The target was 2-amino-4-hydroxy-6-hydroxymethyldihydropteridine pyrophosphokinase from Rhodobacterales, an enzyme of folate synthesis. Its binding site combined flexible-looking loops with parts of helices and strands, and the binder was a nanobody.

Target sequence: MKQAQRRNGTGRKSLISTGSNENSVWGDPAETVLKARLSLENRLKTDVVMSRLYTTPAFPAGSGPDFVNAVFSLTTDIGPETLLTILHEIESEAGRVREKRWGPRTLDLDLLAYGDLILPDLDVWTDWHDLPPEQQTEVAPDRLVLPHPRMQDRAFVLVPLADVAPTWVHPVLDLGVDDLLDACLGEDLASIVPLT

Starting nanobody: QVQLVESGGGLVQAGGSLRLSCAASGSSISRYDAGWYRQAPGKQRELVAAIDTGGSTDYADSVKGRFTISRDNAKNTVYLQMNSLKPGDTAVYYCNLDGKVWLLRLNYWGQGTQVTVSS

Here is the predicted structure of the unmutated complex.
Amino acid sequence: MKQAQRRNGTGRKSLISTGSNENSVWGDPAETVLKARLSLENRLKTDVVMSRLYTTPAFPAGSGPDFVNAVFSLTTDIGPETLLTILHEIESEAGRVREKRWGPRTLDLDLLAYGDLILPDLDVWTDWHDLPPEQQTEVAPDRLVLPHPRMQDRAFVLVPLADVAPTWVHPVLDLGVDDLLDACLGEDLASIVPLT
Amino acid sequence: QVQLVESGGGLVQAGGSLRLSCAASGSSISRYDAGWYRQAPGKQRELVAAIDTGGSTDYADSVKGRFTISRDNAKNTVYLQMNSLKPGDTAVYYCNLDGKVWLLRLNYWGQGTQVTVSS
Repeated sequence: MKQAQRRNGTGRKSLISTGSNENSVWGDPAETVLKARLSLENRLKTDVVMSRLYTTPAFPAGSGPDFVNAVFSLTTDIGPETLLTILHEIESEAGRVREKRWGPRTLDLDLLAYGDLILPDLDVWTDWHDLPPEQQTEVAPDRLVLPHPRMQDRAFVLVPLADVAPTWVHPVLDLGVDDLLDACLGEDLASIVPLT
Repeated sequence: QVQLVESGGGLVQAGGSLRLSCAASGSSISRYDAGWYRQAPGKQRELVAAIDTGGSTDYADSVKGRFTISRDNAKNTVYLQMNSLKPGDTAVYYCNLDGKVWLLRLNYWGQGTQVTVSS
């Protein structure tokens, strides 16, 4: 049985999804994603490998500008809860105006995976993964749930994930990134367009 | 599908008050940040007031001390209390929900309610 957290002295590979569709204090969405990478490198004192940048439509249709999405890969020996706290702090910095507490959301950073950890445990993870859609807008976990229980359903996550972690295997589903991509609808995949 | 319906607008004398309501259907508002925006003719839509999921609020400088945003998650409704209204507050007021549900960023707008402040 896997432990909720495991360390072996070399740190753990972590996967992070990022996106922006509004200008931030750091610039346009692409600049915002790039500055988020740099901020994370500075805070963790480690290199962050970034996927290509992708343009994706906002959802629902017409609700806002297109997103710029990417996935980060990094290795760290801090715990996954501390990492999540750092991600939230970076999100806040991207949106912060010193004279106002907030404006529109300008940056998302979501922890997708931390090594092969299944958090909090398989039974709780499965409950969140199986949560009916109507309940997903009403409840949120009070604990970190990893791998992210919806990542396998999001083409805008899986496409850039393949750039940085093409051999990654989902520790619960036992499916590789290519298998997860094969399950996506073609129209969803077609909507994920490289910026460069 | 989430729908937002604003109400409570109308014609009011300068110095008067109005309370706007934004009723949501199709989803709970509890996981959304909420905001009120306004748009006067020939101008861009601007943020007036915001309230996050935890109840923290922020306001445009032009309305601080006069307007109060609140939320009632049990009634699935967002409010804007507008006091000491000025002719410059005349605009269409829009309700907005902005949230992230399991990696998906969701952003919804109402159709708007007209507020007209006569001098």

On the target, the site included an arginine-rich loop from R98 to R105, the acidic residues D108 and D110, a patch around H148, R154 and F156, and the stretches Q136 to A140 and F59 to F67. Numbering runs sequentially along each chain, without an antibody scheme. Structures and binding changes alike came from a computer model's assessment of each variant, not from measurement.

## Step 1: A50->W

With A50->W in CDR2, computed binding went up sharply. Alanine had touched only the target's W102, whereas tryptophan lay against R101, W102, G103 and P104. The binder's D33 also switched its salt bridge from the target's R105 to R101. The broad ring probably gave this loop a surface to rest on, and the variant became the running best.

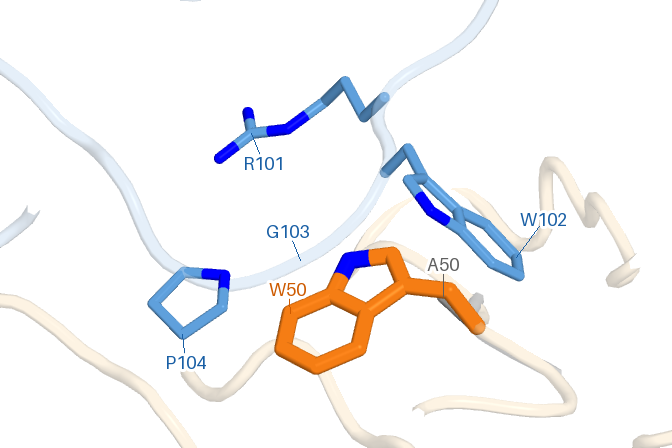
A50->W beside target residues R101 to P104, with the old side chain gray, the new one orange and the target's residues blue. Each close-up shows one of several predicted models, with close polar atoms joined by dashes; a bond that most other predictions lack is treated as absent in the text.

## Step 2: S28->R

S28->R in CDR1 left predicted binding essentially unchanged. Arginine kept the backbone hydrogen bond to the target's E138 and also leaned on that residue, but formed no salt bridge despite the opposite charges. Serine stayed.

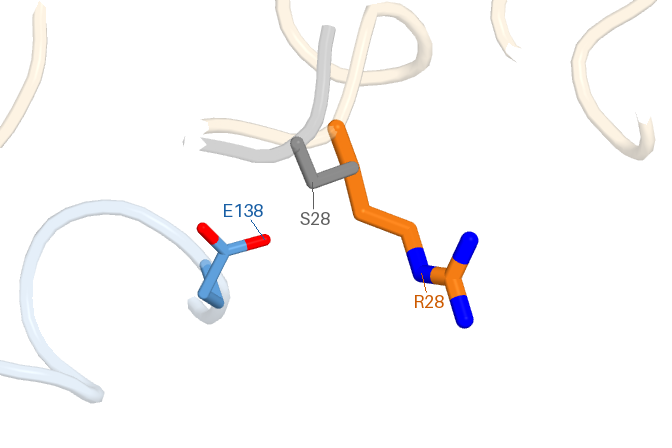
S28->R next to the target's E138.

## Step 3: L104->Y + R105->Y

The CDR3 pair L104->Y + R105->Y reduced predicted binding. The binder's Y104 kept leucine's contacts with the target's R154 and F156 and added F59. Its Y105, like the arginine, touched the target's F67 and R105 and hydrogen-bonded to the latter's backbone. These contacts did not explain the decline, and neither replacement was kept.

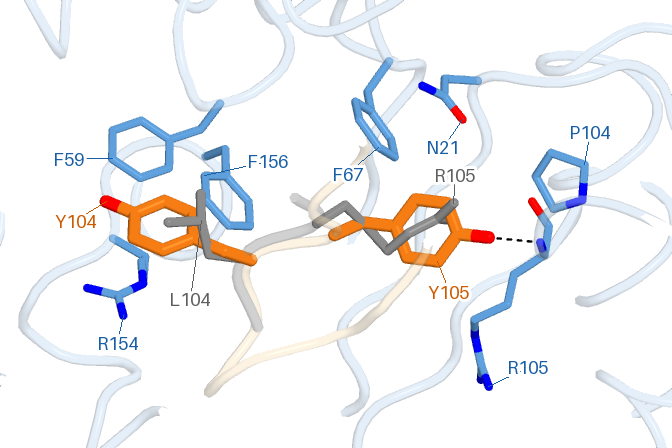
L104->Y + R105->Y among target residues including F59, F67, R105, R154 and F156.

## Step 4: S56->I + W102->G

S56->I + W102->G improved predicted binding. In CDR2, isoleucine rested against the target's K100, which serine had only grazed. In CDR3, glycine gave up tryptophan's contacts with the target's W128, Q136, P141 and H148 to R150, but kept the backbone hydrogen bond to R154. An extensively engaged side chain was thus dispensable here, although the gain could not be assigned to either replacement. Both entered the running best.

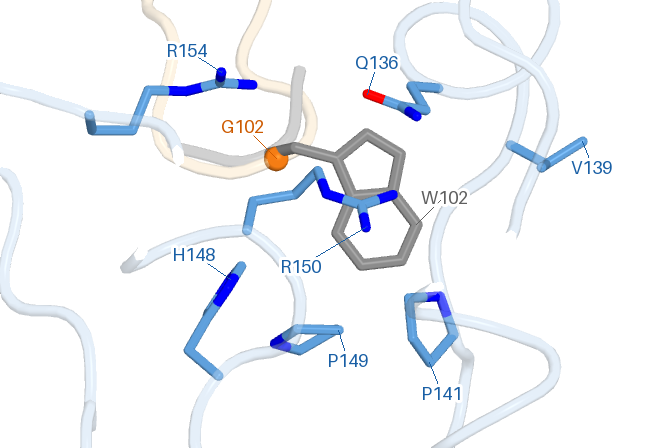
W102->G with target residues including Q136, P141, H148, R150 and R154.

## Step 5: D58->G

Computed binding fell steeply with D58->G in CDR2. Aspartate had formed a salt bridge with the target's R98 and touched K100 and W102, while glycine scarcely reached W102. The binder's W50, I56 and T57 also lost contacts with this loop. The acidic side chain apparently anchored the positively charged loop against CDR2, and it was retained.

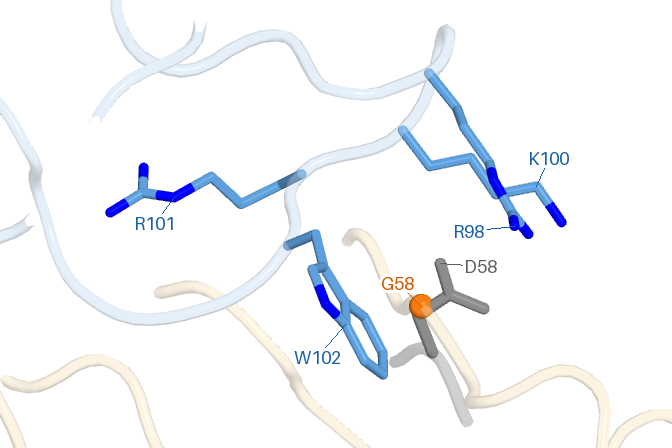
D58->G facing the target's R98, K100, R101 and W102.

## Step 6: D52->E

D52->E, also in CDR2, reduced predicted binding. Both acids lay against the target's R101, so the contacts offered no explanation. Glutamate's extra methylene may have been harder to accommodate, and aspartate stayed.

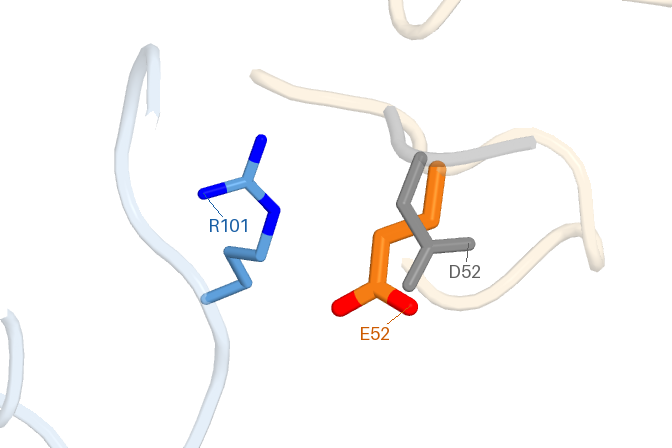
D52->E beside the target's R101.

## Step 7: I56->M + L103->I

After I56->M + L103->I, computed binding went down by a wide margin. Methionine met the target's K100 as isoleucine had. The binder's I103 kept the target's D110 and H148 but traded L112, R150, M151 and R154 for F156 and V157, and the neighboring G102 lost its hydrogen bond to the target's R154. Branching nearer the backbone may have reseated CDR3, though that replacement was not tested alone. The pair was dropped.

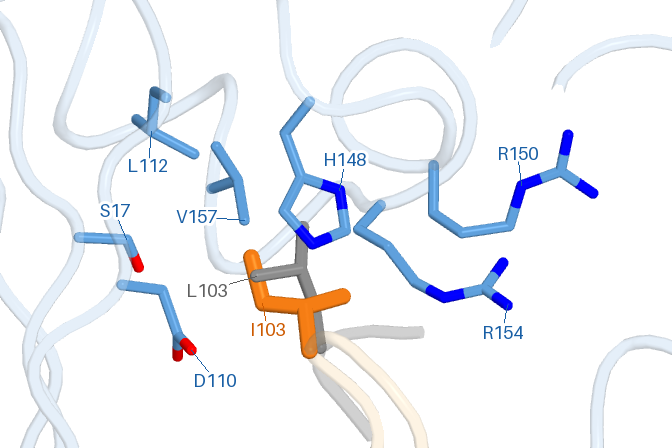
L103->I among target residues including D110, L112, H148, R154 and V157.

## Step 8: K100->R

Predicted binding was reduced by K100->R in CDR3. Lysine had formed salt bridges with the target's E91, D108 and D110. Arginine kept those to the aspartates, lost E91 and brought its charge close to the target's R105. Lysine's compact amino group probably suited this acidic cluster better, and it remained.

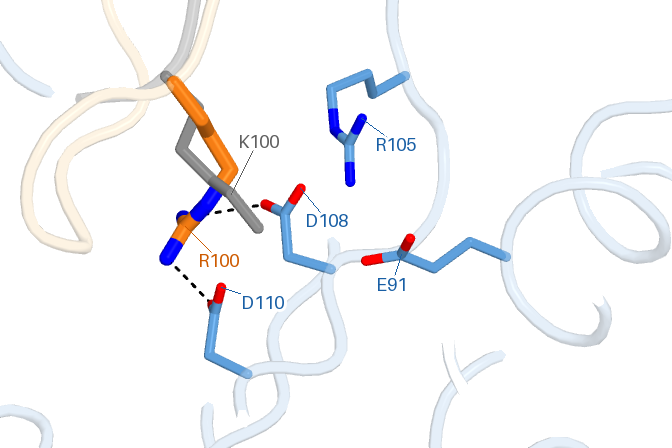
K100->R with the target's E91, R105, D108 and D110.

## Step 9: S28->R + D52->E + D98->R

S28->R + D52->E + D98->R made no real difference to predicted binding. The binder's R28 touched the target's E138 without the earlier hydrogen bond, and E52 now formed a salt bridge with the target's R101. In CDR3, R98 still touched the target's P104 but exchanged a hydrogen bond to the R105 backbone for a salt bridge with E22. Losses elsewhere, including the hydrogen bond from the binder's G102, may have offset the new charge pairs. The running best stood.

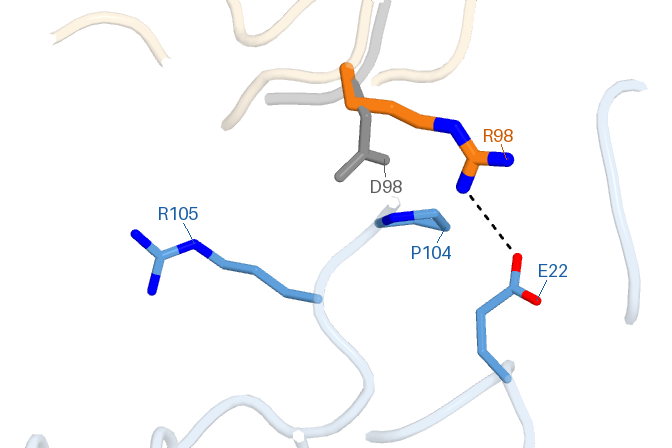
D98->R near the target's E22, P104 and R105.

## Step 10: W50->Y + L104->Q + R105->D

With W50->Y + L104->Q + R105->D, computed binding dropped heavily. The model could not place the variant reliably, so its contacts were unknown. The replacements shrank the ring facing the target's W102 loop, put a polar group where leucine had met the target's F156, and reversed a CDR3 charge. Any of these could have contributed, and none was kept.

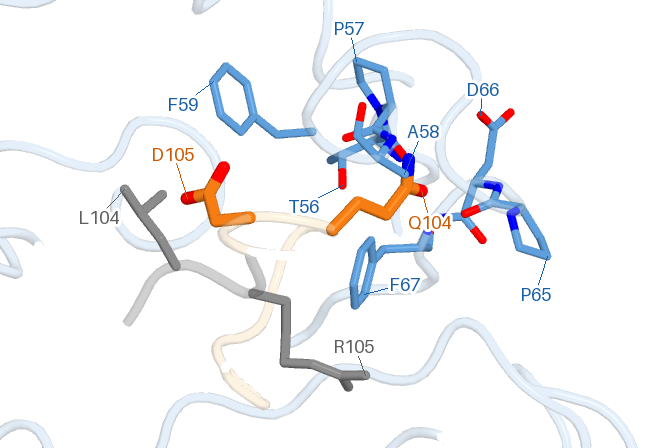
L104->Q + R105->D laid onto the earlier design's pose, near target residues including F59 and F67.

## Step 11: S28->G + Y59->Q

Predicted binding held about level with S28->G + Y59->Q. Glycine had no consistent contact in place of serine's hydrogen bond to the target's E138, suggesting that this bond mattered little. In CDR2, glutamine kept tyrosine's hydrogen bond to the target's R98, which used the binder's backbone and needed no aromatic ring. The running best was retained.

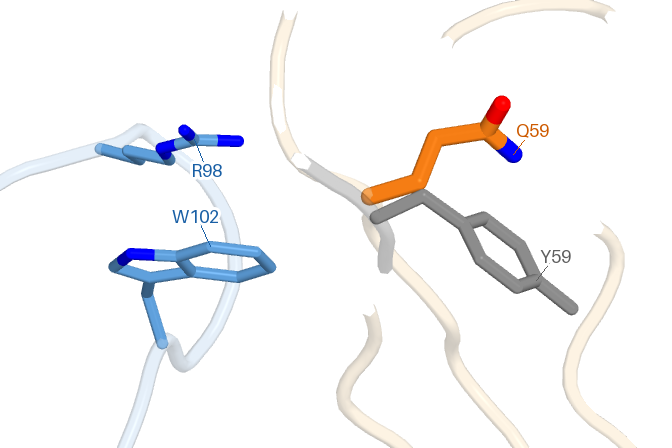
Y59->Q near the target's R98 and W102.

## Step 12: Y59->M + D98->R + L104->V

Computed binding went up with Y59->M + D98->R + L104->V. Methionine preserved the backbone hydrogen bond to the target's R98, and the binder's R98 again paired with the target's E22. Valine kept the target's R154 and F156 and added F59, while the binder's N107 gained a hydrogen bond to the backbone of the target's S63. The smaller side chain may have let CDR3 settle closer, but the contributions were not separable. All three were carried forward.

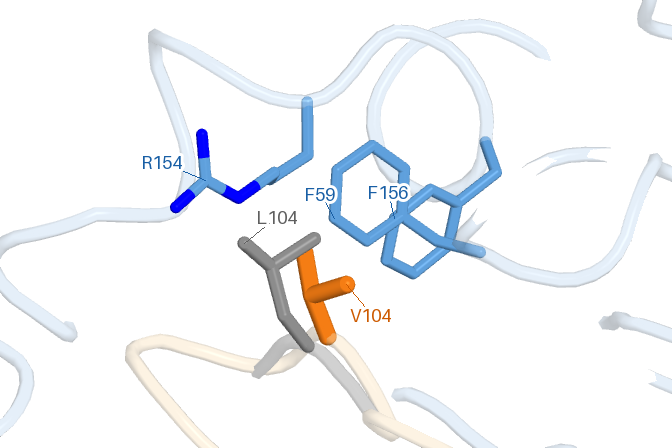
L104->V against the target's F59, R154 and F156.

## Step 13: W50->A + M59->Y + G102->W

W50->A + M59->Y + G102->W, which restored three starting residues, greatly reduced predicted binding. The binder's W102 regained its broad contacts around the target's Q136 and H148. However, A50 touched only the target's W102, and the binder's Y59 and D58 both lost hold of the target's R98. Weaker support for that loop was a likely cause, consistent with step 1. The variant was set aside.

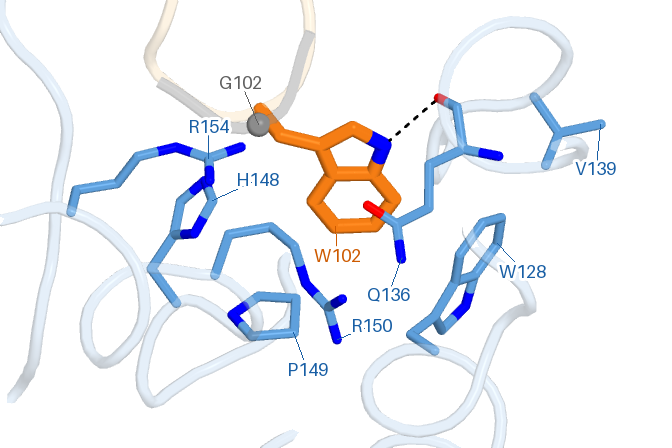
G102->W among target residues including W128, Q136, H148, R150 and R154.

## Step 14: R31->H + Y108->R

Computed binding went far down with R31->H + Y108->R. In CDR1, arginine had hydrogen-bonded to the backbone of the target's T137 and lain along E138 to A140, whereas histidine only hydrogen-bonded to E138. The binder's R108 touched the target's F59 instead of P60. The whole nanobody shifted, and its D58 lost contacts with the target's R98 and K100. The original residues may have helped set its orientation, and both stayed.

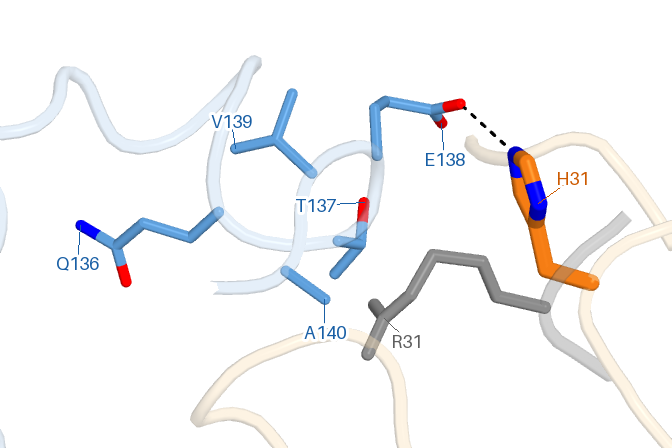
R31->H beside target residues Q136 to A140.

## Step 15: K100->H + G102->W + V104->I

A large fall in predicted binding followed K100->H + G102->W + V104->I. Histidine, usually uncharged, hydrogen-bonded to the target's D110 but lost lysine's salt bridges with D108 and D110. Tryptophan recovered its former contacts, and isoleucine touched the same residues as valine. The missing charge was a plausible cause, though it was not isolated. None was adopted.

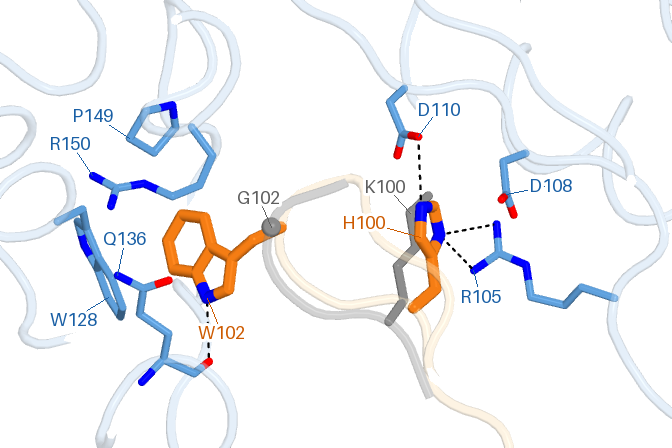
K100->H + G102->W with target residues including D108, D110, W128 and R150.

## Step 16: W50->S + N107->M

W50->S + N107->M sent computed binding sharply down. No dependable pose emerged. Serine lacked the ring that had supported the target's R101 to P104, and methionine replaced an asparagine that had hydrogen-bonded to the target's F59 and S63 backbone. Either loss might have mattered, and the pair was discarded.

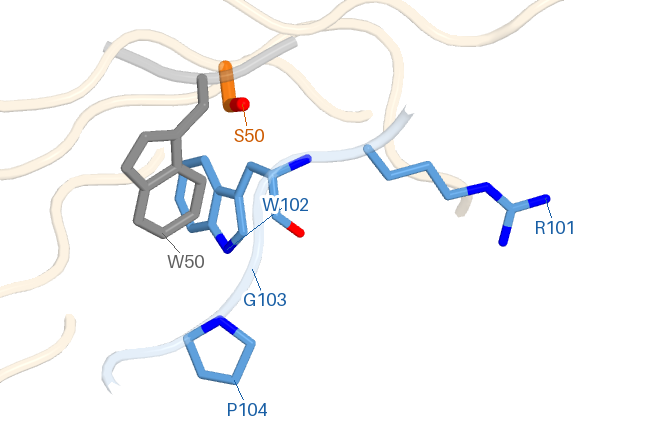
W50->S with target residues R101 to P104.

## What the target favored

The best design came from step 12 and carried A50->W + S56->I + Y59->M + D98->R + W102->G + L104->V. Its predicted binding was far above that of the start, and its interface was modelled with confidence.

Final nanobody: QVQLVESGGGLVQAGGSLRLSCAASGSSISRYDAGWYRQAPGKQRELVAWIDTGGITDMADSVKGRFTISRDNAKNTVYLQMNSLKPGDTAVYYCNLRGKVGLVRLNYWGQGTQVTVSS

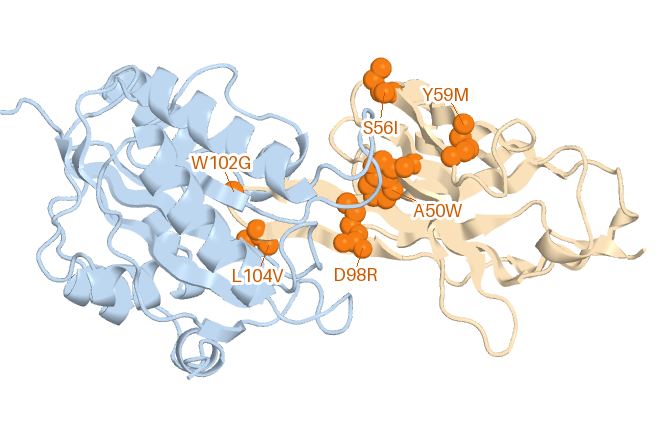
The final complex, with the target pale blue, the binder pale orange and side chains that differ from the start as orange spheres.

The predictions most clearly favored a firm hold on the target's loop from R98 to P104, with tryptophan at binder position 50 and aspartate at 58. Aspartate was also preferred to glutamate at 52. In CDR3, they favored lysine at 100 against the target's D108 and D110.

Evidence from combined replacements was less direct. It supported leucine at binder position 103 near the target's L112 and M151, valine at 104 between the target's F59 and F156, and arginine at 98 facing the target's E22. It also supported keeping the binder's I56, G102, R31, R105, N107 and Y108. Binder positions 28 and 59, which interacted mainly through the backbone, appeared tolerant.

The predictions argued against shrinking the binder's W50, removing the charge of its D58 or K100, and assuming that similar residues were interchangeable. Extra contacts alone, as tryptophan at binder position 102 illustrated, did not guarantee better computed binding.